Changing a minibinder against a HipA domain-containing protein

The target, a HipA domain-containing protein from Alphaproteobacteria or possibly one domain of it, had this sequence: MPFISARTALDWDSDEGGLYTDIGDVIRQIASKPVDDLHELWRRIVFTILVSNKDDHLKNHGFIYAGGDRWRLSPAFDINPSPSRHRVLETGIMRGGSFDASLDIALEACEFFDLTPTDARQQAFRTAETIASNWKQALRDESCFTADVHGYAGAFEHFEVERALSI

The starting design was a 65-residue minibinder: GITPEMSDAEKRRYILRYRVRRAVSFLWFSIRIPPGYDEMPEGLSADSREVFQRALRFVERLRAQ

The two are predicted to dock like this:
């Protein structure tokens, strides 16, 4: 199945860019289901923040061919939570925003991804609720030992999760 | 992947990261399967398809009652 990375789709040959809104622009140009893929990408931003994935590079995003000269945002892959307190994203959310791993910045950007602020807040809450309620059991189901589960607590229990649960 | 050059400690850390990535994929799929959206995404590896099926069963159990 043909695949192109977001780096290739953006004709990326410099350090300029590397924003989720740049990927969103490609979605608008080429996707067979652009609204669905914009919503998916925004959910991916929130998820990245809330599980503390600090390695989300442009090369981790891509498009798969969907026929009829149209593409779909590829599935998320290579999501790597980190218990570190360093909270800076590799891919920025929007132009002019900081690269802080910040739920508030993701919420400020929501309308670019075709979400109303009300829907965006609801999805952020549901995302945080699922993570907070299930992250320990998800790790145990993958045969992680108790000490390793404890060692990952910083990735899943932090200010941004509490922020999402209070909106 | 694991290579012969990796120490035992490096192999153990790689396995842990792999298990954690699978757990996080389960959380991700559980969030993105809203009511009426239970179709498996195209382009998943065999490993990711297995995780998706577990997430689907989980979400269906929560929705049954």
């Amino acid at each position: 199945m043909p695949f192109i990375s977001a780096r290739t789709a953006l004709d990326w040959d410099s350090d300029e860019g590397g924003l989720y809104t740049d990927i969103g622009d490609v979605i608008r140009q080429i996707a067979s289901k652009p609204v669905d893929d914009l919503h998916e990408l925004w959910r991916r931003i929130v998820f990245t923040i809330l599980v503390s994935n600090k390695d989300d590079h442009l090369k981790n995003h891509g498009f798969i061919y969907a026929g009829g000269d149209r593409w779909r945002l590829s599935p998320a892959f290579d999501i790597n939570p980190s218990p570190s307190r360093h909270r800076v994203l590799e891919t920025g959310i929007m132009r002019g925003g900081s690269f802080d791993a910040s739920l508030d910045i993701a919420l400020e950007a929501c309308e670019f991804f075709d979400l109303t602020p009300t829907d965006a807040r609801q999805q952020a809450f549901r995302t945080a609720e699922t993570i907070a309620s299930n992250w320990k059991q998800a790790l145990r189901d993958e045969s992680c030992f108790t000490a390793d589960v404890h060692g990952y607590a910083g990735a899943f229990e932090h200010f941004e999760v509490e922020r999402a649960l209070s909106i | 992947g694991i290579t012969p050059e990796m120490s035992d400690a490096e192999k153990r850390r790689y396995i842990l990261r792999y298990r954690v990535r699978r757990a996080v994929s389960f959380l991700w799929f559980s969030i993105r399967i809203p009511p009426g959206y239970d179709e498996m995404p195209e382009g998943l590896s065999a490993d990711s398809r297995e995780v998706f099926q577990r997430a689907l069963r989980f979400v269906e159990r929560l929705r049954a009652q």

The site combined a hydrophobic patch, including target Phe47, Ile79, Pro81, Trp135, Leu139 and Tyr152, with charged residues such as Glu40, Arg43 and Glu142. The binder laid its first helix across this surface, with a few more contacts from a loop and its second helix. All structures here were predicted, and every verdict on binding came from computed assessments of their interfaces, not from experiments. Each variant was built on the best design so far, called the reference, and compared with it.

1. Val24Thr + Tyr37Lys made the binder more likely to bind, by the model. In the first helix, Val24 had packed against target Phe47, Ile79, Pro81 and Phe156. Threonine, similar in shape but carrying a hydroxyl, kept the first three and traded Phe156 for Val51. Binder loop position 37 had no stable target contact with either residue. The contacts did not explain the gain, and neither change could be credited alone. Both were carried into the new reference.

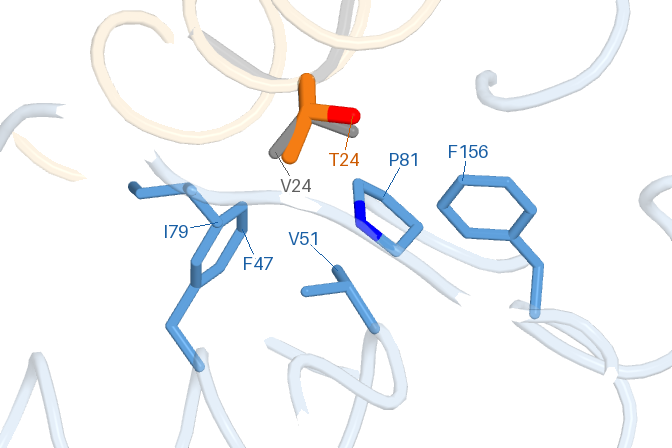
Val24Thr beside target Phe47, Val51, Ile79, Pro81 and Phe156, with the old side chain gray, the new one orange and target residues blue. These views use one predicted model apiece and draw its polar contacts as dashes; the text follows the consensus of the predictions, so the two can differ.

2. Arg19Val + Leu27Ser was far less likely to bind, according to the model, which could no longer place the binder with confidence. In the first helix, Arg19 had lain against target Glu142, Ser143 and Cys144, hydrogen bonding to the backbone of the first two. Leu27 had rested on target Phe47, Asn134, Trp135 and Ala138. Valine cannot make side-chain hydrogen bonds and serine offers little hydrophobic surface, so either loss could have been responsible.

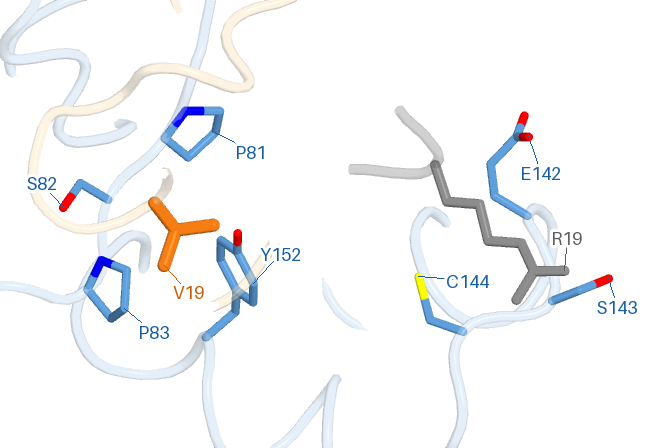
Arg19Val near target Glu142, Ser143 and Cys144, with the variant laid onto the reference pose.

3. Glu42Pro left the predicted likelihood of binding about the same. The binder's loop glutamate had only grazed target Met1, Ile64 and Pro75, while proline packed against Met1. This peripheral position apparently needed neither a charge nor a flexible backbone. The reference stayed.

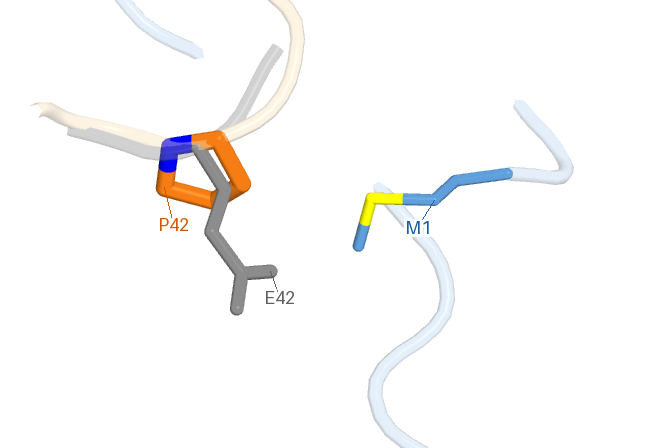
Glu42Pro beside target Met1.

4. With Arg54Leu, the model found binding about as likely as before. Arg54, in the binder's second helix, had formed a salt bridge with target Glu142, which leucine merely brushed. The bridge seemed dispensable, perhaps because binder Arg19 and Arg22 also engaged that glutamate. The change was not kept.

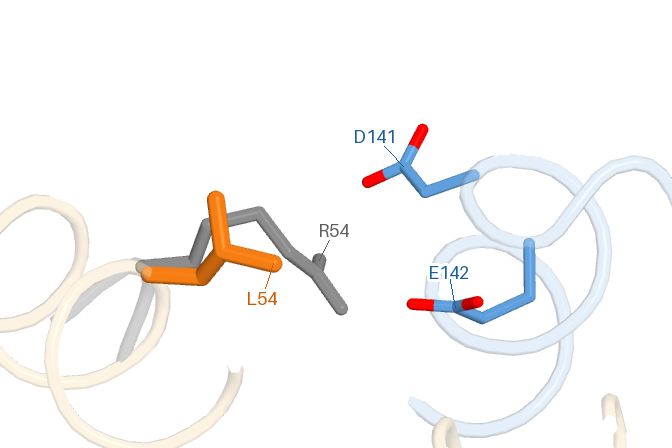
Arg54Leu near target Asp141 and Glu142.

5. Arg32Glu was more likely to bind, by the model. Toward the end of the first helix, Arg32 had formed a salt bridge with target Glu40 while sitting close to the like-charged Arg43. Glutamate reversed the arrangement, pairing with Arg43 and lying near Glu40. Elsewhere, binder Arg63 came close to target Arg126. Either charge at position 32 met both attraction and repulsion, so the result suggested that Arg43 was the better partner, though the contacts did not show why. This variant became the reference.

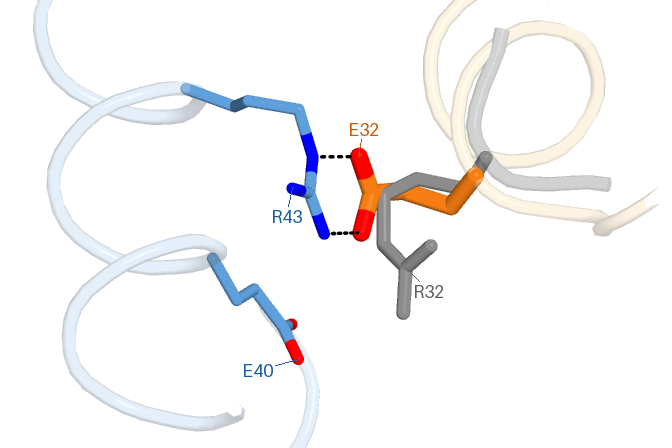
Arg32Glu beside target Glu40 and Arg43.

6. Ile33Arg made no real difference to the modelled chance of binding. The binder's loop isoleucine had only skimmed target Arg126, and arginine found no lasting partner. Binder Pro41 gained packing on target Pro75, while backbone hydrogen bonds from binder Ile31 to target Arg126 and from binder Arg19 to target Glu142 disappeared. Position 33 seemed to contribute little, and the reference stood.

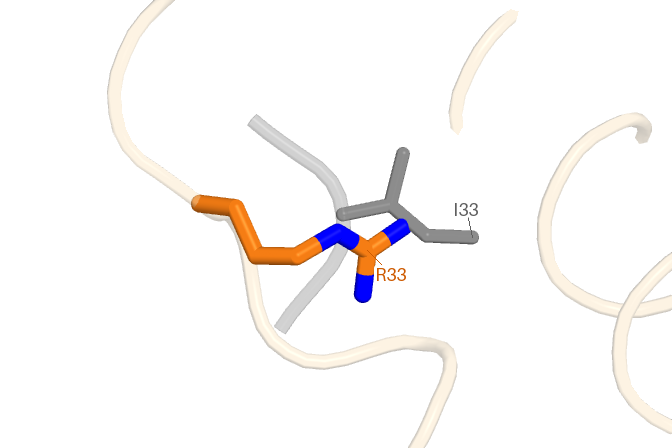
Ile33Arg, with the old binder laid onto the new pose and no target residue close enough to draw.

7. The model judged Leu27Ala + Glu32Leu far less likely to bind. Of Leu27's four target partners, alanine kept only Phe47, losing Asn134, Trp135 and Ala138. Leu32 packed on target Glu40 but could not form the salt bridge with Arg43. Binder Phe58 also left target Asn134. Lost packing and a lost charge pair were both plausible causes, and this variant could not separate them.

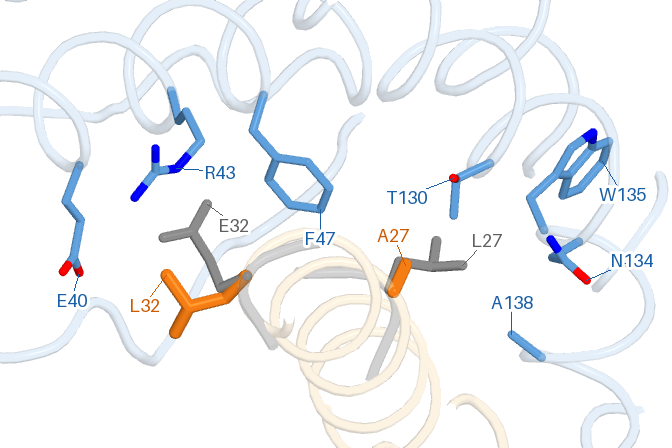
Leu27Ala + Glu32Leu among target Glu40, Arg43, Phe47, Asn134, Trp135 and Ala138.

8. Ala23Val + Ile33Leu was about as likely to bind as the reference, by the model. Ala23, midway along the first helix, had packed on target Ala138 and Leu139. Valine kept both and added Glu142, while binder Phe26 took over Leu27's contact with Ala138. Leu33, like isoleucine, hardly reached target Arg126. There appeared to be room for a slightly larger nonpolar residue at position 23, but neither change was adopted.

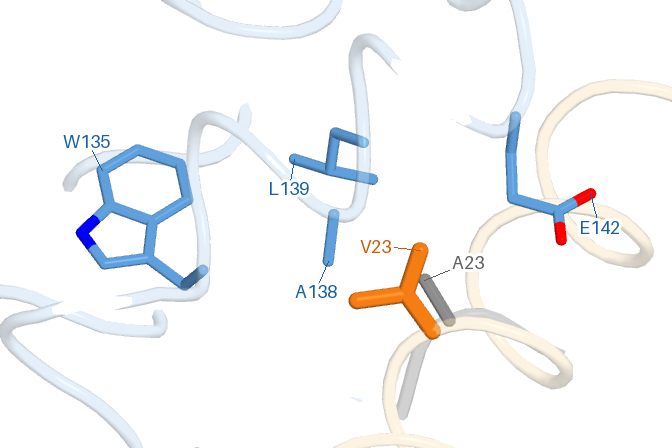
Ala23Val beside target Trp135, Ala138, Leu139 and Glu142.

9. For Ala23Met + Pro41Phe, binding was predicted to be far less likely. Methionine extended beyond target Ala138 and Leu139 to Trp135 and Phe156, and Phe41 in the binder's loop packed on target Pro75, which proline had only grazed. However, binder Leu27 lost target Ala138, and binder Glu32 shifted its packing from target Arg43 to Glu40. Methionine may have crowded the helix, or removing proline may have disturbed the loop. Added contacts were no guarantee of a better design.

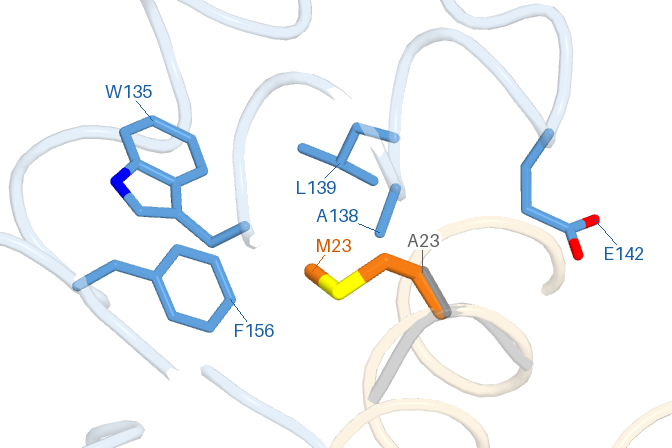
Ala23Met among target Trp135, Ala138, Leu139, Glu142 and Phe156.

10. Arg17Lys left the binder neither more nor less likely to bind in the model. This first-helix position stayed positively charged and only in glancing contact with target Tyr152. Binder Ile31 again lost its backbone hydrogen bond to target Arg126 at no evident cost, suggesting that the bond mattered little. The reference was retained.

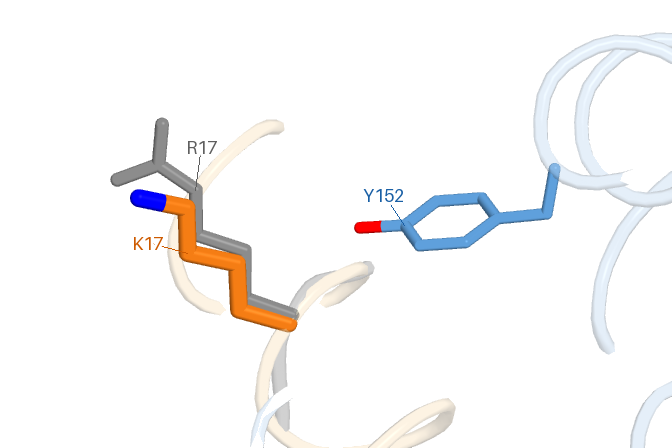
Arg17Lys near target Tyr152.

11. Arg19Ile + Glu32Tyr was less likely to bind, by the model. Ile19 still touched target Glu142, but lacked arginine's backbone hydrogen bonds and its packing on Ser143 and Cys144. Tyr32 lay against target Arg43 and hydrogen bonded to Thr127, without the salt bridge. Binder Phe58 lost target Asn134 as well. The new hydrogen bond apparently did not offset these losses, though the blame could not be divided between the changes.

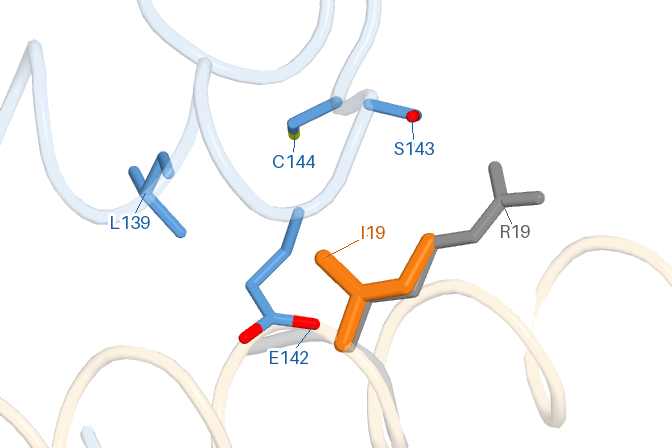
Arg19Ile near target Leu139, Glu142, Ser143 and Cys144.

12. Ala23Ser left the binder far less likely to bind, by the model, and yielded no reliable pose. Alanine's methyl group had sat against target Ala138 and Leu139. Since valine had been tolerated here, size was an unlikely cause. More probably, serine placed a hydroxyl in a nonpolar spot with no hydrogen-bonding partner, and its lower helix propensity may have added to the cost.

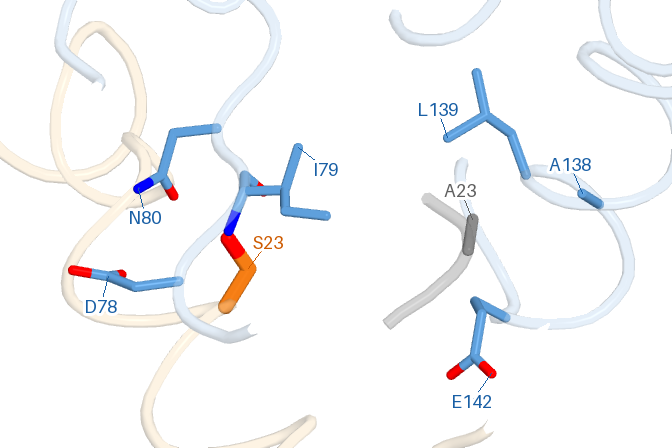
Ala23Ser near target Ala138, Leu139 and Glu142, with the variant laid onto the reference pose.

13. Val20Tyr kept the predicted chance of binding roughly level. In the first helix, Val20 had packed on target Pro81, Leu139 and Tyr152. Tyrosine exchanged Pro81 for Cys144 and hydrogen bonded to the backbone of target Asp148, while binder Leu16 lost Tyr152. The position accommodated a large ring, with gains and losses seemingly balanced. The reference did not change.

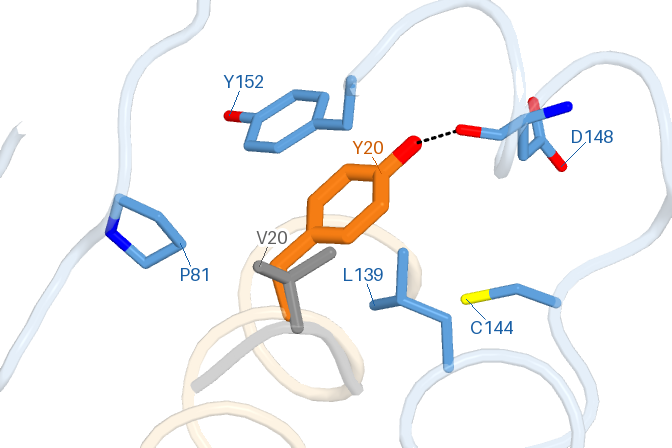
Val20Tyr among target Pro81, Leu139, Cys144, Asp148 and Tyr152.

14. With Phe58Met, the model found the binder less likely to bind. Phe58 had reached from the second helix to pack on target Asn134, whereas methionine made no consistent target contact. A flat, rigid ring probably suited this spot better than a flexible chain, and it may also have helped brace the binder's own helices.

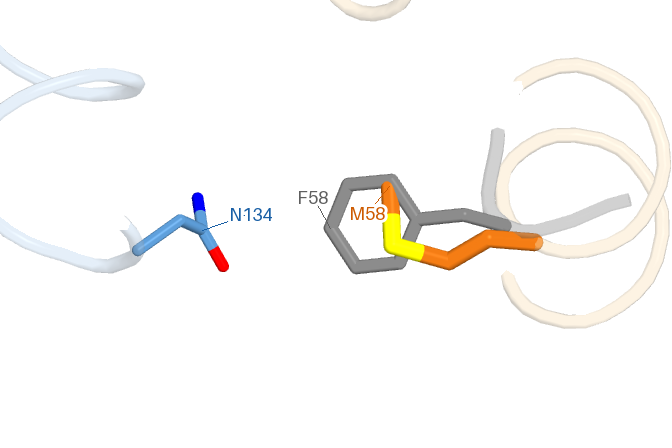
Phe58Met near target Asn134.

15. Arg19Tyr + Arg54Ser was far less likely to bind, by the model, and the binder adopted a different pose. Both arginines had engaged target Glu142. Now Tyr19 packed on target Pro81 and Phe145, while Ser54 lay against target Tyr65, Asp69 and Trp71, hydrogen bonding to the last two. Because Arg54 had been replaceable with leucine, losing Arg19 was the likelier cause, although serine or the double loss may have contributed.

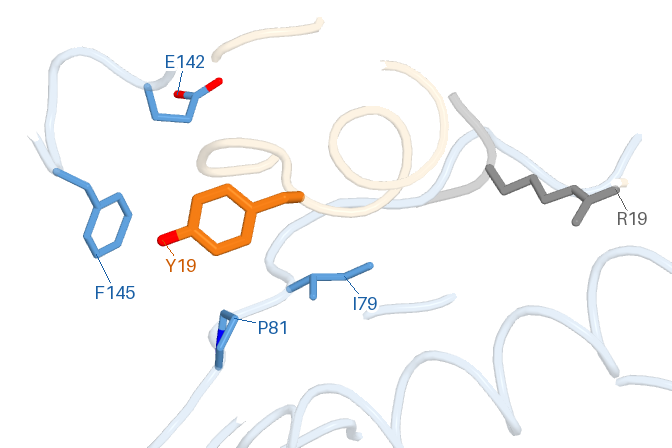
Arg19Tyr with target Ile79, Pro81, Glu142 and Phe145, the old binder laid onto the new pose.

16. Ala46Pro + Gln53Glu brought no appreciable shift in the computed likelihood of binding. Both positions lay in the binder's second helix, and neither held a target contact before or after. Proline was perhaps tolerated because it sat near the start of the helix, where it disrupts least. Neither change was carried forward.

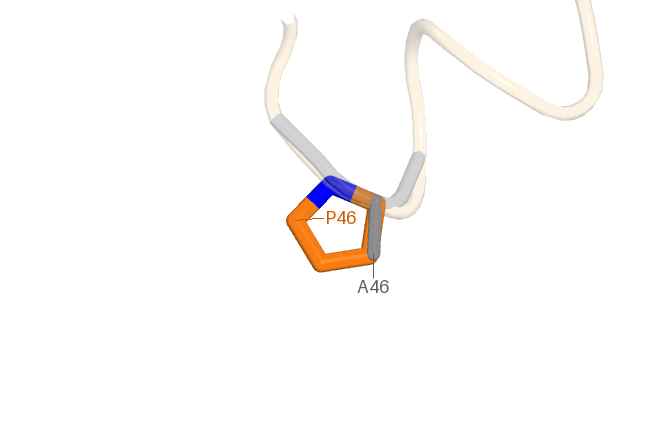
Ala46Pro, with no target residue close enough to draw.

17. Arg19Leu made binding far less likely in the model, with no dependable pose. This variant isolated position 19. Leucine is hydrophobic and favors helices, but it lacks arginine's reach, charge and ability to hydrogen bond to the backbone of target Glu142 and Ser143. Those features probably anchored this end of the helix, consistent with the poorer results of the variants carrying valine, isoleucine or tyrosine here.

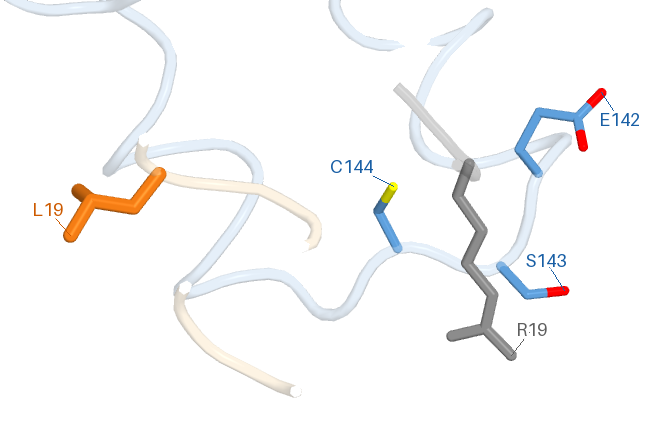
Arg19Leu near target Glu142, Ser143 and Cys144, with the variant laid onto the reference pose.

18. By the model, Val20Glu + Thr24Met was about as likely to bind as the reference. Glu20 lost target Leu139 but kept Pro81 and Tyr152, and hydrogen bonded to Asn80 and Tyr152. Met24 added target Val51 and Phe156 to threonine's contacts with Phe47, Ile79 and Pro81. Binder Leu16 moved from target Asp148 and Tyr152 to Cys144. Both positions seemed adaptable, though one change could have masked the other, and the reference stayed.

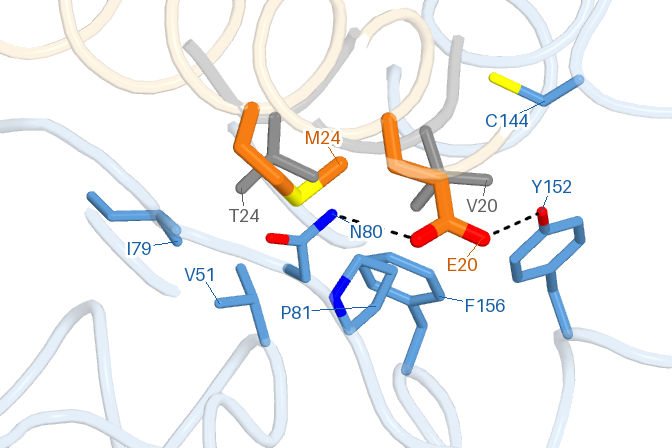
Val20Glu + Thr24Met among target Val51, Ile79, Asn80, Pro81, Tyr152 and Phe156.

19. Ser25Gln + Glu42Ser left the predicted likelihood of binding essentially unchanged. In the first helix, Ser25 had lacked a stable target contact, and the longer glutamine hydrogen bonded to the backbone of target Ala76. Ser42 packed on target Met1, as proline had. These peripheral additions brought no evident benefit and were not kept.

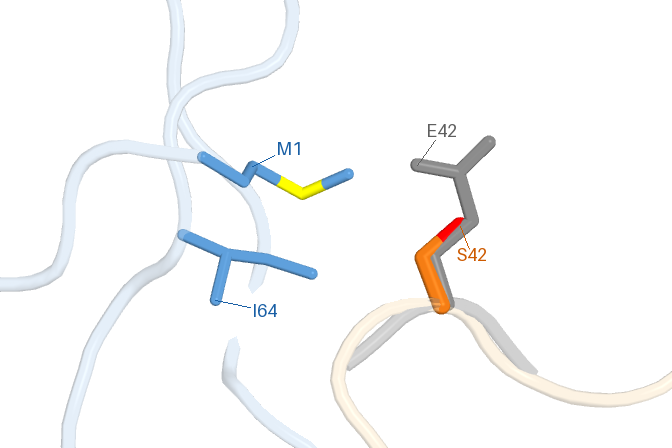
Glu42Ser near target Met1 and Ile64.

The best design overall was variant 5, carrying Val24Thr + Arg32Glu + Tyr37Lys. It had a confidently predicted interface and was more likely to bind than the starting design, by the model. Its sequence was: GITPEMSDAEKRRYILRYRVRRATSFLWFSIEIPPGKDEMPEGLSADSREVFQRALRFVERLRAQ

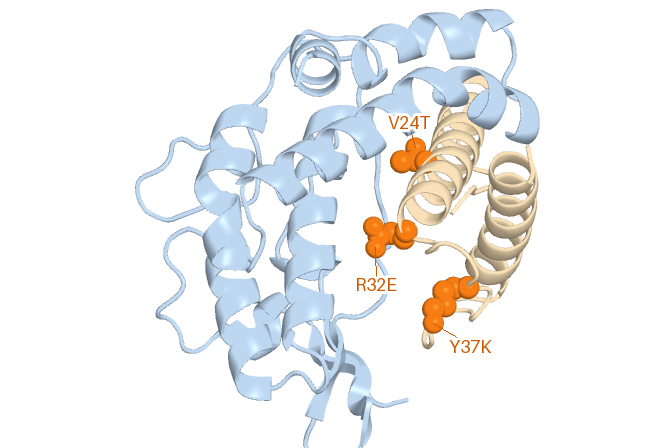
The whole final complex, with the target pale blue, the binder pale orange and the side chains that differ from the start shown as orange spheres.

The predictions favored a helix with arginine at binder position 19, reaching the backbone of target Glu142 and Ser143, and a small nonpolar residue at 23, against target Ala138 and Leu139. They preferred glutamate to arginine at 32, opposite target Arg43, and phenylalanine to methionine at 58, against target Asn134. Leucine at 27 appeared to suit the patch around target Phe47 and Trp135, though it was only replaced alongside other changes. Binder Trp28 and Ile31 also packed on target Phe47 but were never varied.

Binder positions 20 and 24 accepted quite different side chains, while changes at 17, 33, 42 and 54 could be made with little predicted effect. The model argued against replacing Arg19 with a hydrophobic residue or putting serine at 23 and, less certainly, against a long side chain at 23, a small one at 27 or an uncharged one at 32.